Substitutions in a minibinder against a Pseudomonas GNAT family acetyltransferase

The target is a GNAT family acetyltransferase from Pseudomonas, or possibly one domain of it. Its site is a largely hydrophobic patch of strands, bordered by helices and several basic side chains.

Target sequence: MPYTADILKRFNEDTDDLDGGFWVEKLRDGTPMLIRQLADKDRDREFSFLNDLGKGMAHFRFLGSFSKYAKVHDQLMDIDLHNRMAYIALAFENDELTEIGVARYGAYEGDAHCEFAIAVSEKWQRRGVATALMKRLMETATSEGFSKISSMDASGNLAMDGLAMSIGFTRFKDEQHGPRVFHEYILAL

Starting binder, 66 residues: MEPFTKEDQKNMEETKKIVLELKDILDNRAGELSKQELYDAQYLFEAYVLELAAYKEKKEKWEAAQ

Folding the sequences together gives this model.
């Protein structure tokens, strides 16, 4: 099968923005990372990634944030490309193509407001992974007609605070959930 | 800083050829593949795309340091 001229042109000039719904970006140390839409083939990879985040607040909050939007039993893979969307970041780790981060949004049918959650493995934090994932997620949310994206997170989450400052989220509401205080981070799209 | 050698350039060009061939297979000939072959081709495509990016980064760093 012949290649198209457009594909060859992209490979000859610059591959940072390849056709086909994936992006190759450089982390701060120059390490390349691939971002693409989460797909069914990632089911085991995603499950292992989330388990490796540990049993802390981030793990439970990430999973809980999307159970309320899910339409099927398999909440992690319940992507409809409109109300429920996810992007995965991949890099080489120990000679394997490894998930290093994920960002997702969910919304109720007909709502102009979506909620996001994001997780980056500890080893890969502070290298621009979260910012790159959120860029793609926000572009999709805007394209799908959402006017606002938000997340709820526990107070003292310095990684979320850093991401919020980098992207321009505003801390908007504080809510008490048991012994913990949570902040809502909001951005108009 | 590691130099970007003539061998690196050759390997980068070969990697690019593999990426383009895998893209063509995935775009135009996926129906000829078994389920396992499709999974393997997708994995290899993504892996080689990242390897190509690593060669480009190595080359850019070397040339900037000259």
């Amino acid at each position: 099968m012949p290649y198209t001229a457009d594909i060859l042109k992209r490979f000859n000039e610059d591959t940072d923005d390849l056709d086909g719904g994936f992006w190759v970006e450089k982390l701060r140390d120059g390490t390349p990372m691939l971002i693409r839409q989460l797909a069914d083939k990632d089911r085991d990879r995603e499950f292992s990634f989330l388990n490796d985040l540990g049993k802390g607040m981030a793990h439970f909050r990430f999973l809980g944030s999307f159970s309320k939007y899910a339409k099927v039993h398999d909440q992690l893979m319940d992507i409809d490309l409109h109300n429920r969307m996810a992007y995965i970041a991949l890099a080489f780790e120990n000679d394997e193509l490894t998930e290093i981060g994920v960002a997702r949004y969910g919304a109720y049918e007909g709502d102009a407001h979506c909620e996001f959650a994001i997780a980056v493995s500890e080893k890969w934090q502070r290298r621009g992974v979260a910012t790159a994932l959120m860029k793609r997620l926000m572009e999709t949310a805007t394209s799908e007609g959402f006017s606002k994206i938000s997340s709820m997170d526990a107070s003292g989450n310095l990684a979320m605070d850093g991401l919020a400052m980098s992207i321009g989220f505003t801390r908007f509401k504080d809510e008490q959930h048991g012994p913990r205080v949570f902040h809502e981070y909001i951005l108009a799209l | 800083m590691e130099p970007f050698t003539k061998e690196d350039q050759k390997n980068m060009e070969e990697t690019k050829k593999i990426v383009l061939e895998l893209k063509d297979i995935l775009d135009n000939r996926a129906g000829e593949l078994s389920k396992q072959e499709l999974y393997d081709a997708q994995y290899l495509f993504e892996a080689y795309v990242l390897e190509l990016a690593a060669y480009k980064e190595k080359k850019e760093k070397w040339e900037a340091a000259q």

All structures and outcomes here are computed predictions, and none has been checked by experiment.

At the start, binder helix 2 lies across the strands, while helix 1 rests against target F11. Each step alters the incumbent, the best design so far, and is compared with it. Substituted residues always belong to the binder, and their contact partners to the target.

1. A47W enlarges a helix 2 alanine that touches target F92. The ranking is essentially unchanged, and the incumbent stays. The tryptophan keeps F92 and reaches D95 and E96, while binder L20 picks up target I7. There appears to be room for bulk here, but little reward.

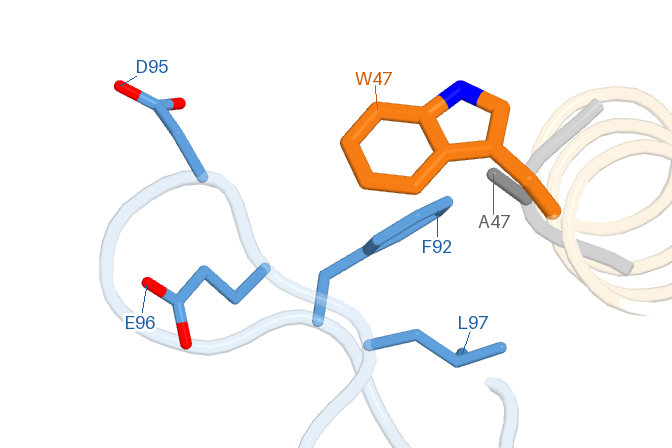
A47W beside target F92, D95 and E96, with the old side chain gray, the new one orange and target residues blue. The close-ups each come from a single predicted structure, whose polar contacts are dashed; the text goes by what most predictions agree on, which may be fewer bonds.

2. F45P and A47Y replace helix 2 residues that contact target F22 and F92, respectively. The modelled interaction gets much weaker, and the binder cannot be placed reliably. Since position 47 accepts tryptophan, the likelier cause is proline, which removes an aromatic contact and tends to break helices.

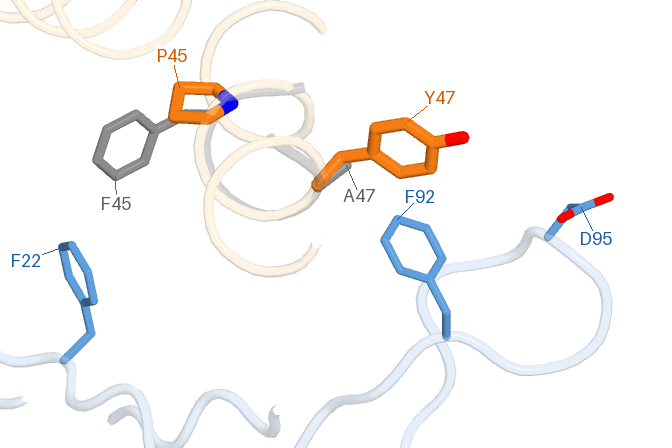
F45P and A47Y with target F22, F92 and D95.

3. K16D changes a helix 1 lysine lying against target F11. E46L replaces a helix 2 glutamate that touches L34 and forms salt bridges with R36 and K41. The variant ranks about level and is not kept. It docks differently, with L46 on target A117 and D16 lacking a steady partner, so the tie does not show that leucine suits the original site.

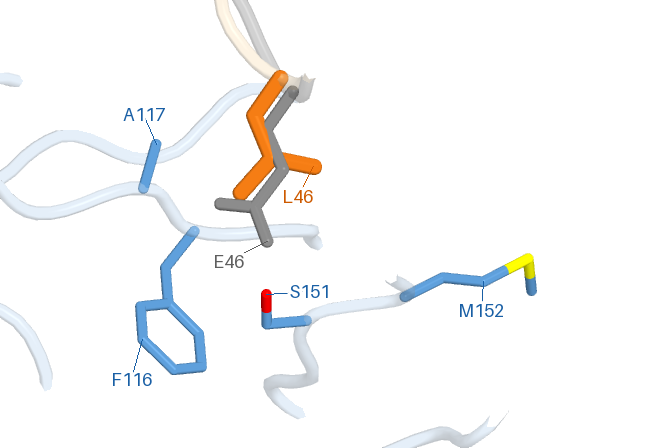
E46L near target F116 and A117, with the old binder overlaid on the variant's pose.

4. D24E lengthens a helix 1 residue with no stable target contact, and E46F removes the bridges to target R36 and K41. Predicted affinity holds about steady, leaving the incumbent in place. The binder again relocates, setting F46 against target E115, F116 and A117. The glutamate at 46 may therefore help specify where it sits.

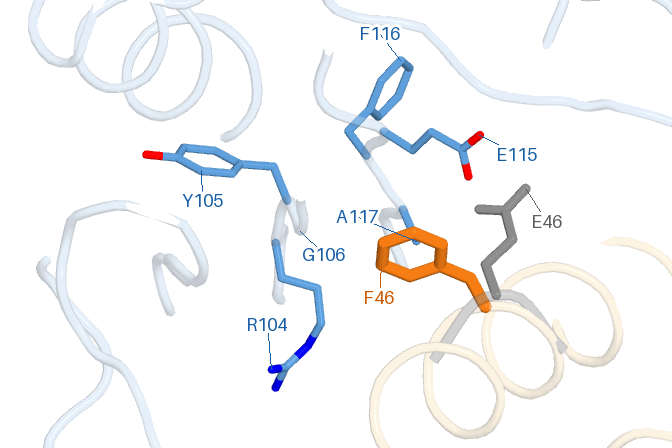
E46F with target E115, F116 and A117.

5. A47V alters the contact with target F92, and L50M replaces a helix 2 leucine nestled among P32, M33, L34, A91 and F92. The pair ranks worse, with no dependable binding mode. Flexible methionine may fit the patch less snugly, and valine is less suited to helices than alanine, but the effects cannot be separated.

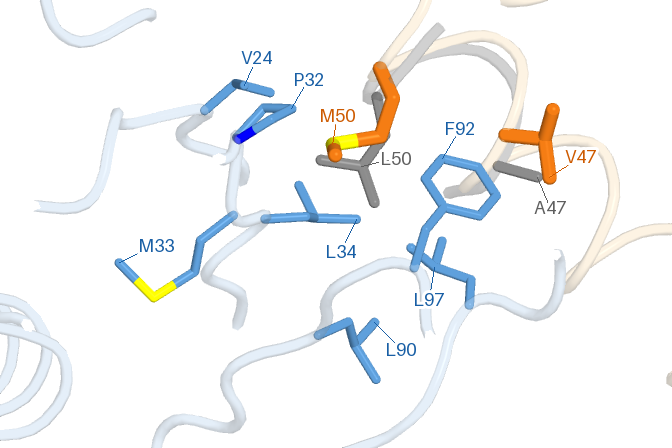
A47V and L50M with target P32, M33, L34 and F92.

6. Y43W replaces a helix 2 tyrosine that leans on target L97 and hydrogen-bonds to its backbone. This substitution is expected to reduce affinity, and the binder's placement becomes uncertain. The larger ring, lacking the hydroxyl, may suit this partly polar edge poorly.

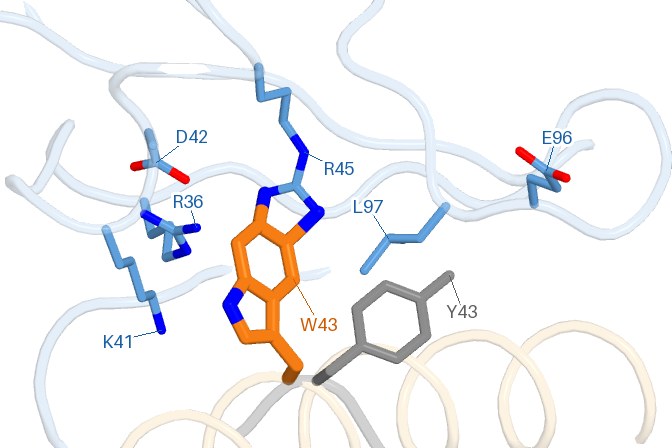
Y43W among target K41, R45 and L97.

7. E46K and A47K put lysines where the binder meets target R36 and K41, and F92, respectively. The modelled interaction gets weaker, and no clear pose emerges. Repulsion between binder K46 and the two basic target residues is plausible, although K47 may contribute.

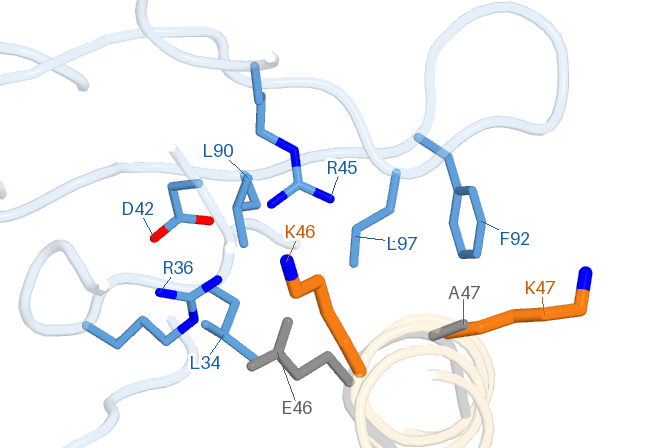
E46K and A47K with target L34, R36 and F92.

8. L50Y changes the leucine on the hydrophobic strands, while K56S shortens a helix 2 lysine that only grazes target F11 and T15. The variant ranks worse. Its geometry is unresolved, but the lysine's marginal role suggests that the fault lies with tyrosine's size or polar tip.

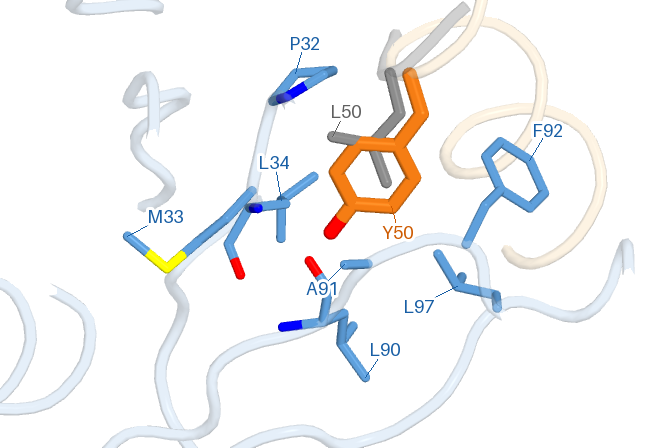
L50Y with target P32, L34, A91 and F92.

9. Q42D and A47M alter helix 2 residues that brush target K41 and rest on F92, respectively. Together they are expected to reduce affinity. No reliable pose is obtained, and the contacts do not explain the loss.

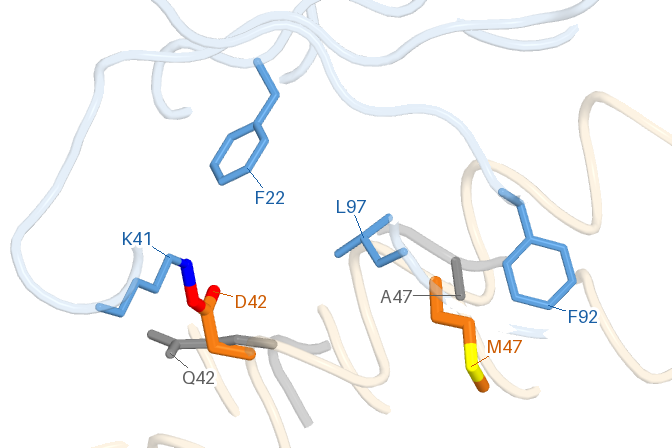
Q42D and A47M with target K41 and F92.

10. D24P changes a helix 1 position without a steady partner, and E46K reverses the charge facing target R36 and K41. The design ranks far worse and has no settled placement. A helix distorted by proline may compound the charge repulsion.

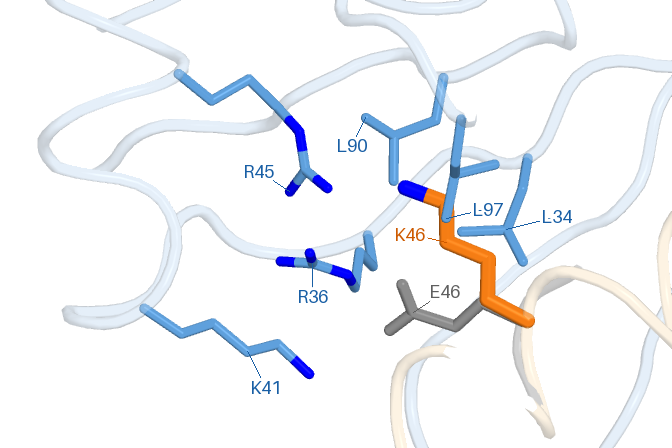
E46K with target R36, K41 and R45.

11. D24Y alters the same free position, while E57Y replaces a helix 2 glutamate that forms a salt bridge with target K26 and touches G30. The modelled interaction gets stronger, and this variant becomes the incumbent. Y24 reaches target Y3, and Y57 lies against target K26 and P32. Binder E46 also gains target F22, while binder E60 loses its bridge to K26. Added aromatic packing probably outweighs the lost charge pairs, though neither tyrosine can be credited alone.

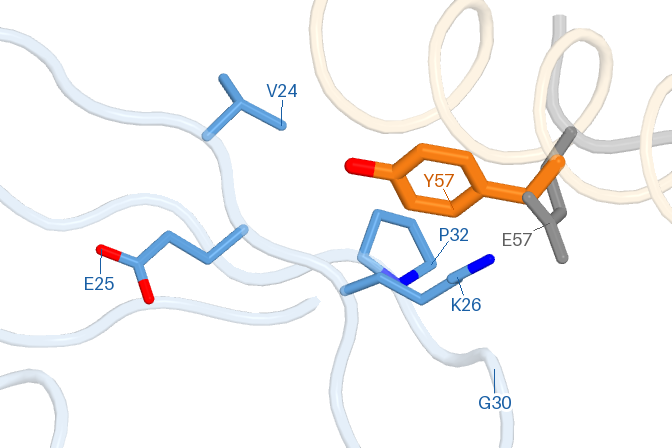
E57Y with target K26, G30 and P32.

12. V19L enlarges a helix 1 residue touching target F11, and L50Y replaces the leucine against P32, M33, L34 and A91. The combination is expected to reduce affinity sharply. As in step 8, the binder has no trustworthy pose, which points toward the shared tyrosine as a poor fit.

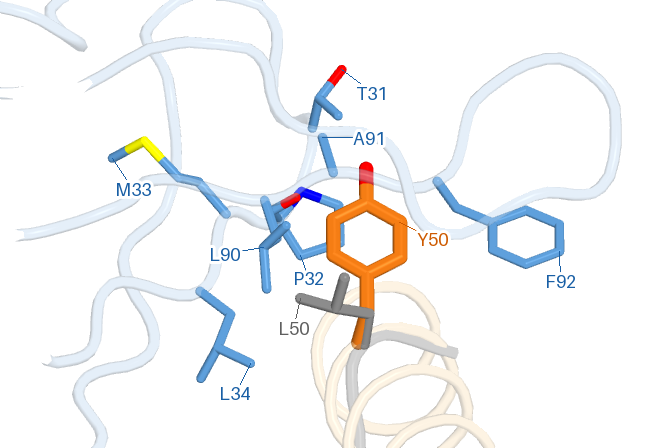
L50Y with target P32, M33, L34 and A91.

13. L20M changes a helix 1 leucine now on target L8 and F11. E46L removes the glutamate that touches F22 and L34 and bridges to R36 and K41. The result ranks worse. The binder moves, placing L46 on target A117 as in step 3, and M20 has no lasting contact. This alternative arrangement apparently cannot match the improved incumbent, though the methionine may also cost something.

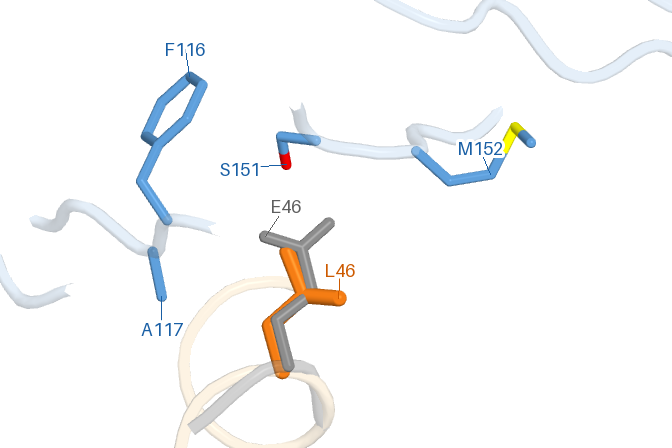
E46L with target F116, A117, S151 and M152.

14. K16A trims a lysine that contacts target F11 and now hydrogen-bonds to N12, and K56M replaces one with no consistent partner. The pair is expected to enhance affinity, and both are carried forward. In a shifted pose, A16 meets target T4, and M56 meets target A5 and L8. Binder K17 gains target M1, and target F11 exchanges binder L20 for F45. Nonpolar side chains may settle more easily against the target's N-terminal helix, but their individual shares are unknown.

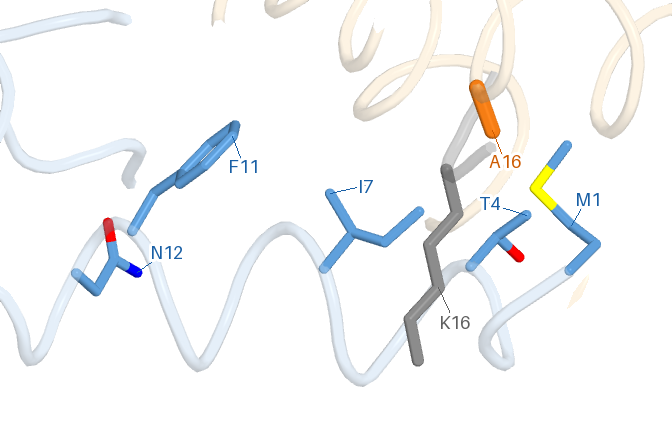
K16A with target T4, F11 and N12.

15. Y39M replaces a helix 2 tyrosine resting on target K41, and L50K puts a charge at the position facing the hydrophobic strands. The modelled interaction gets far weaker, with no credible docking. Burying lysine in a nonpolar patch is the likely penalty, although losing the tyrosine may add to it.

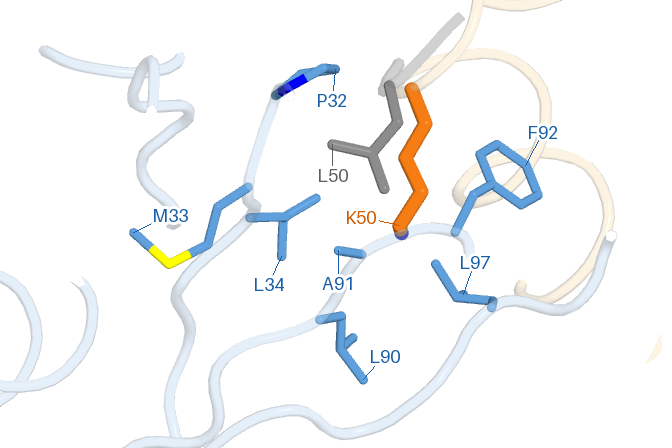
L50K with target P32, M33, L34 and F92.

16. Y43D exchanges the tyrosine that hydrogen-bonds to the backbone of target L97 for a short acidic residue. The design ranks far better and becomes the incumbent. D43 still touches L97 and forms salt bridges with target K41 and R45, while binder Q42 loses a hydrogen bond to K41. This lone substitution accounts for the gain, probably because it complements the basic patch as neither tyrosine nor tryptophan can.

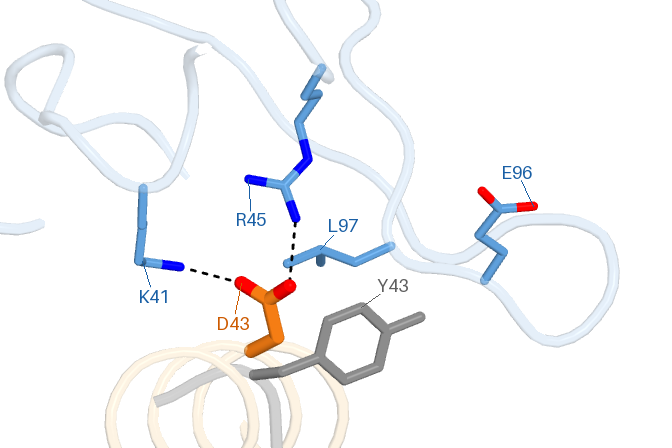
Y43D with target K41, R45 and L97.

17. E46K reverses the glutamate that bridges to target R36 and K41 and touches L34 and L97, while V49I enlarges a helix 2 contact with F22. These changes are expected to reduce affinity greatly, and the pose is undetermined. The isoleucine is not tested alone, but steps 7 and 10 also suggest that the basic patch repels lysine at 46.

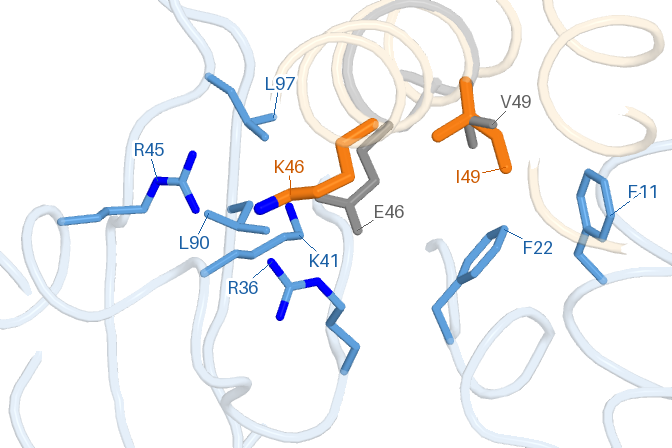
E46K and V49I with target F22, R36 and K41.

18. L50I reshapes the leucine among target P32, M33, L34, A91 and F92, and Y57A removes the ring lying on K26 and P32. The variant ranks much worse. I50 keeps P32, L34 and A91 but loses M33 and F92, and A57 only skims K26 and G30. Poorer packing at both positions probably contributes.

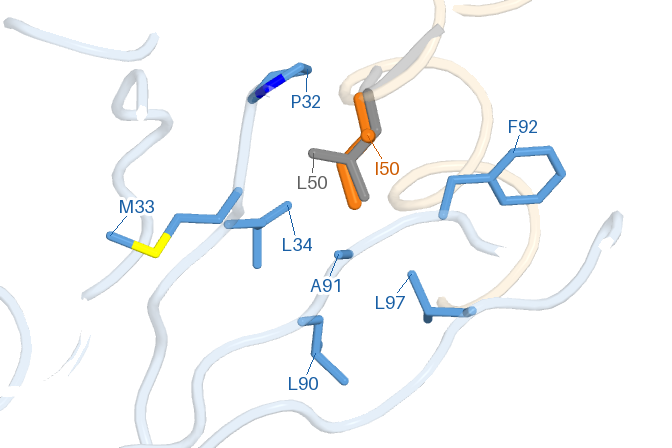
L50I with target P32, M33, L34, A91 and F92.

The best design is the incumbent from step 16. It carries K16A, D24Y, Y43D, K56M and E57Y, ranks far better than the start, and has a confidently predicted interface.

Final binder: MEPFTKEDQKNMEETAKIVLELKYILDNRAGELSKQELYDAQDLFEAYVLELAAYMYKKEKWEAAQ

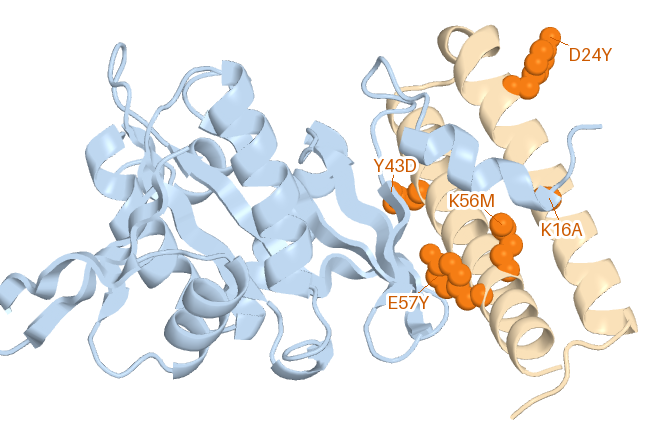
The final complex, with the target pale blue, the binder pale orange and the side chains at K16A, D24Y, Y43D, K56M and E57Y as orange spheres.

The predictions favor a binder whose second helix matches both the hydrophobic strands and the basic patch beside them. Leucine at 50 covers target P32, M33, L34, A91 and F92, flanked by alanines at 47, 53 and 54, while binder F45 and V49 cover target F22. Acidic residues at 43 and 46 pair with target R36, K41 and R45. Aspartate at 43 has the clearest support, and glutamate at 46 appears to hold the binder at this site.

Around that core, the models prefer tyrosines at 24 and 57, and alanine at 16 with methionine at 56, each supported only as a pair. Y57 lies on target K26 and P32, whereas Y24 has no steady contact in the final model. The predictions argue against lysine at 46, tryptophan at 43, proline within either helix and replacing leucine at 50, although only the tryptophan is tested alone. Extra bulk at 47 brings no predicted benefit.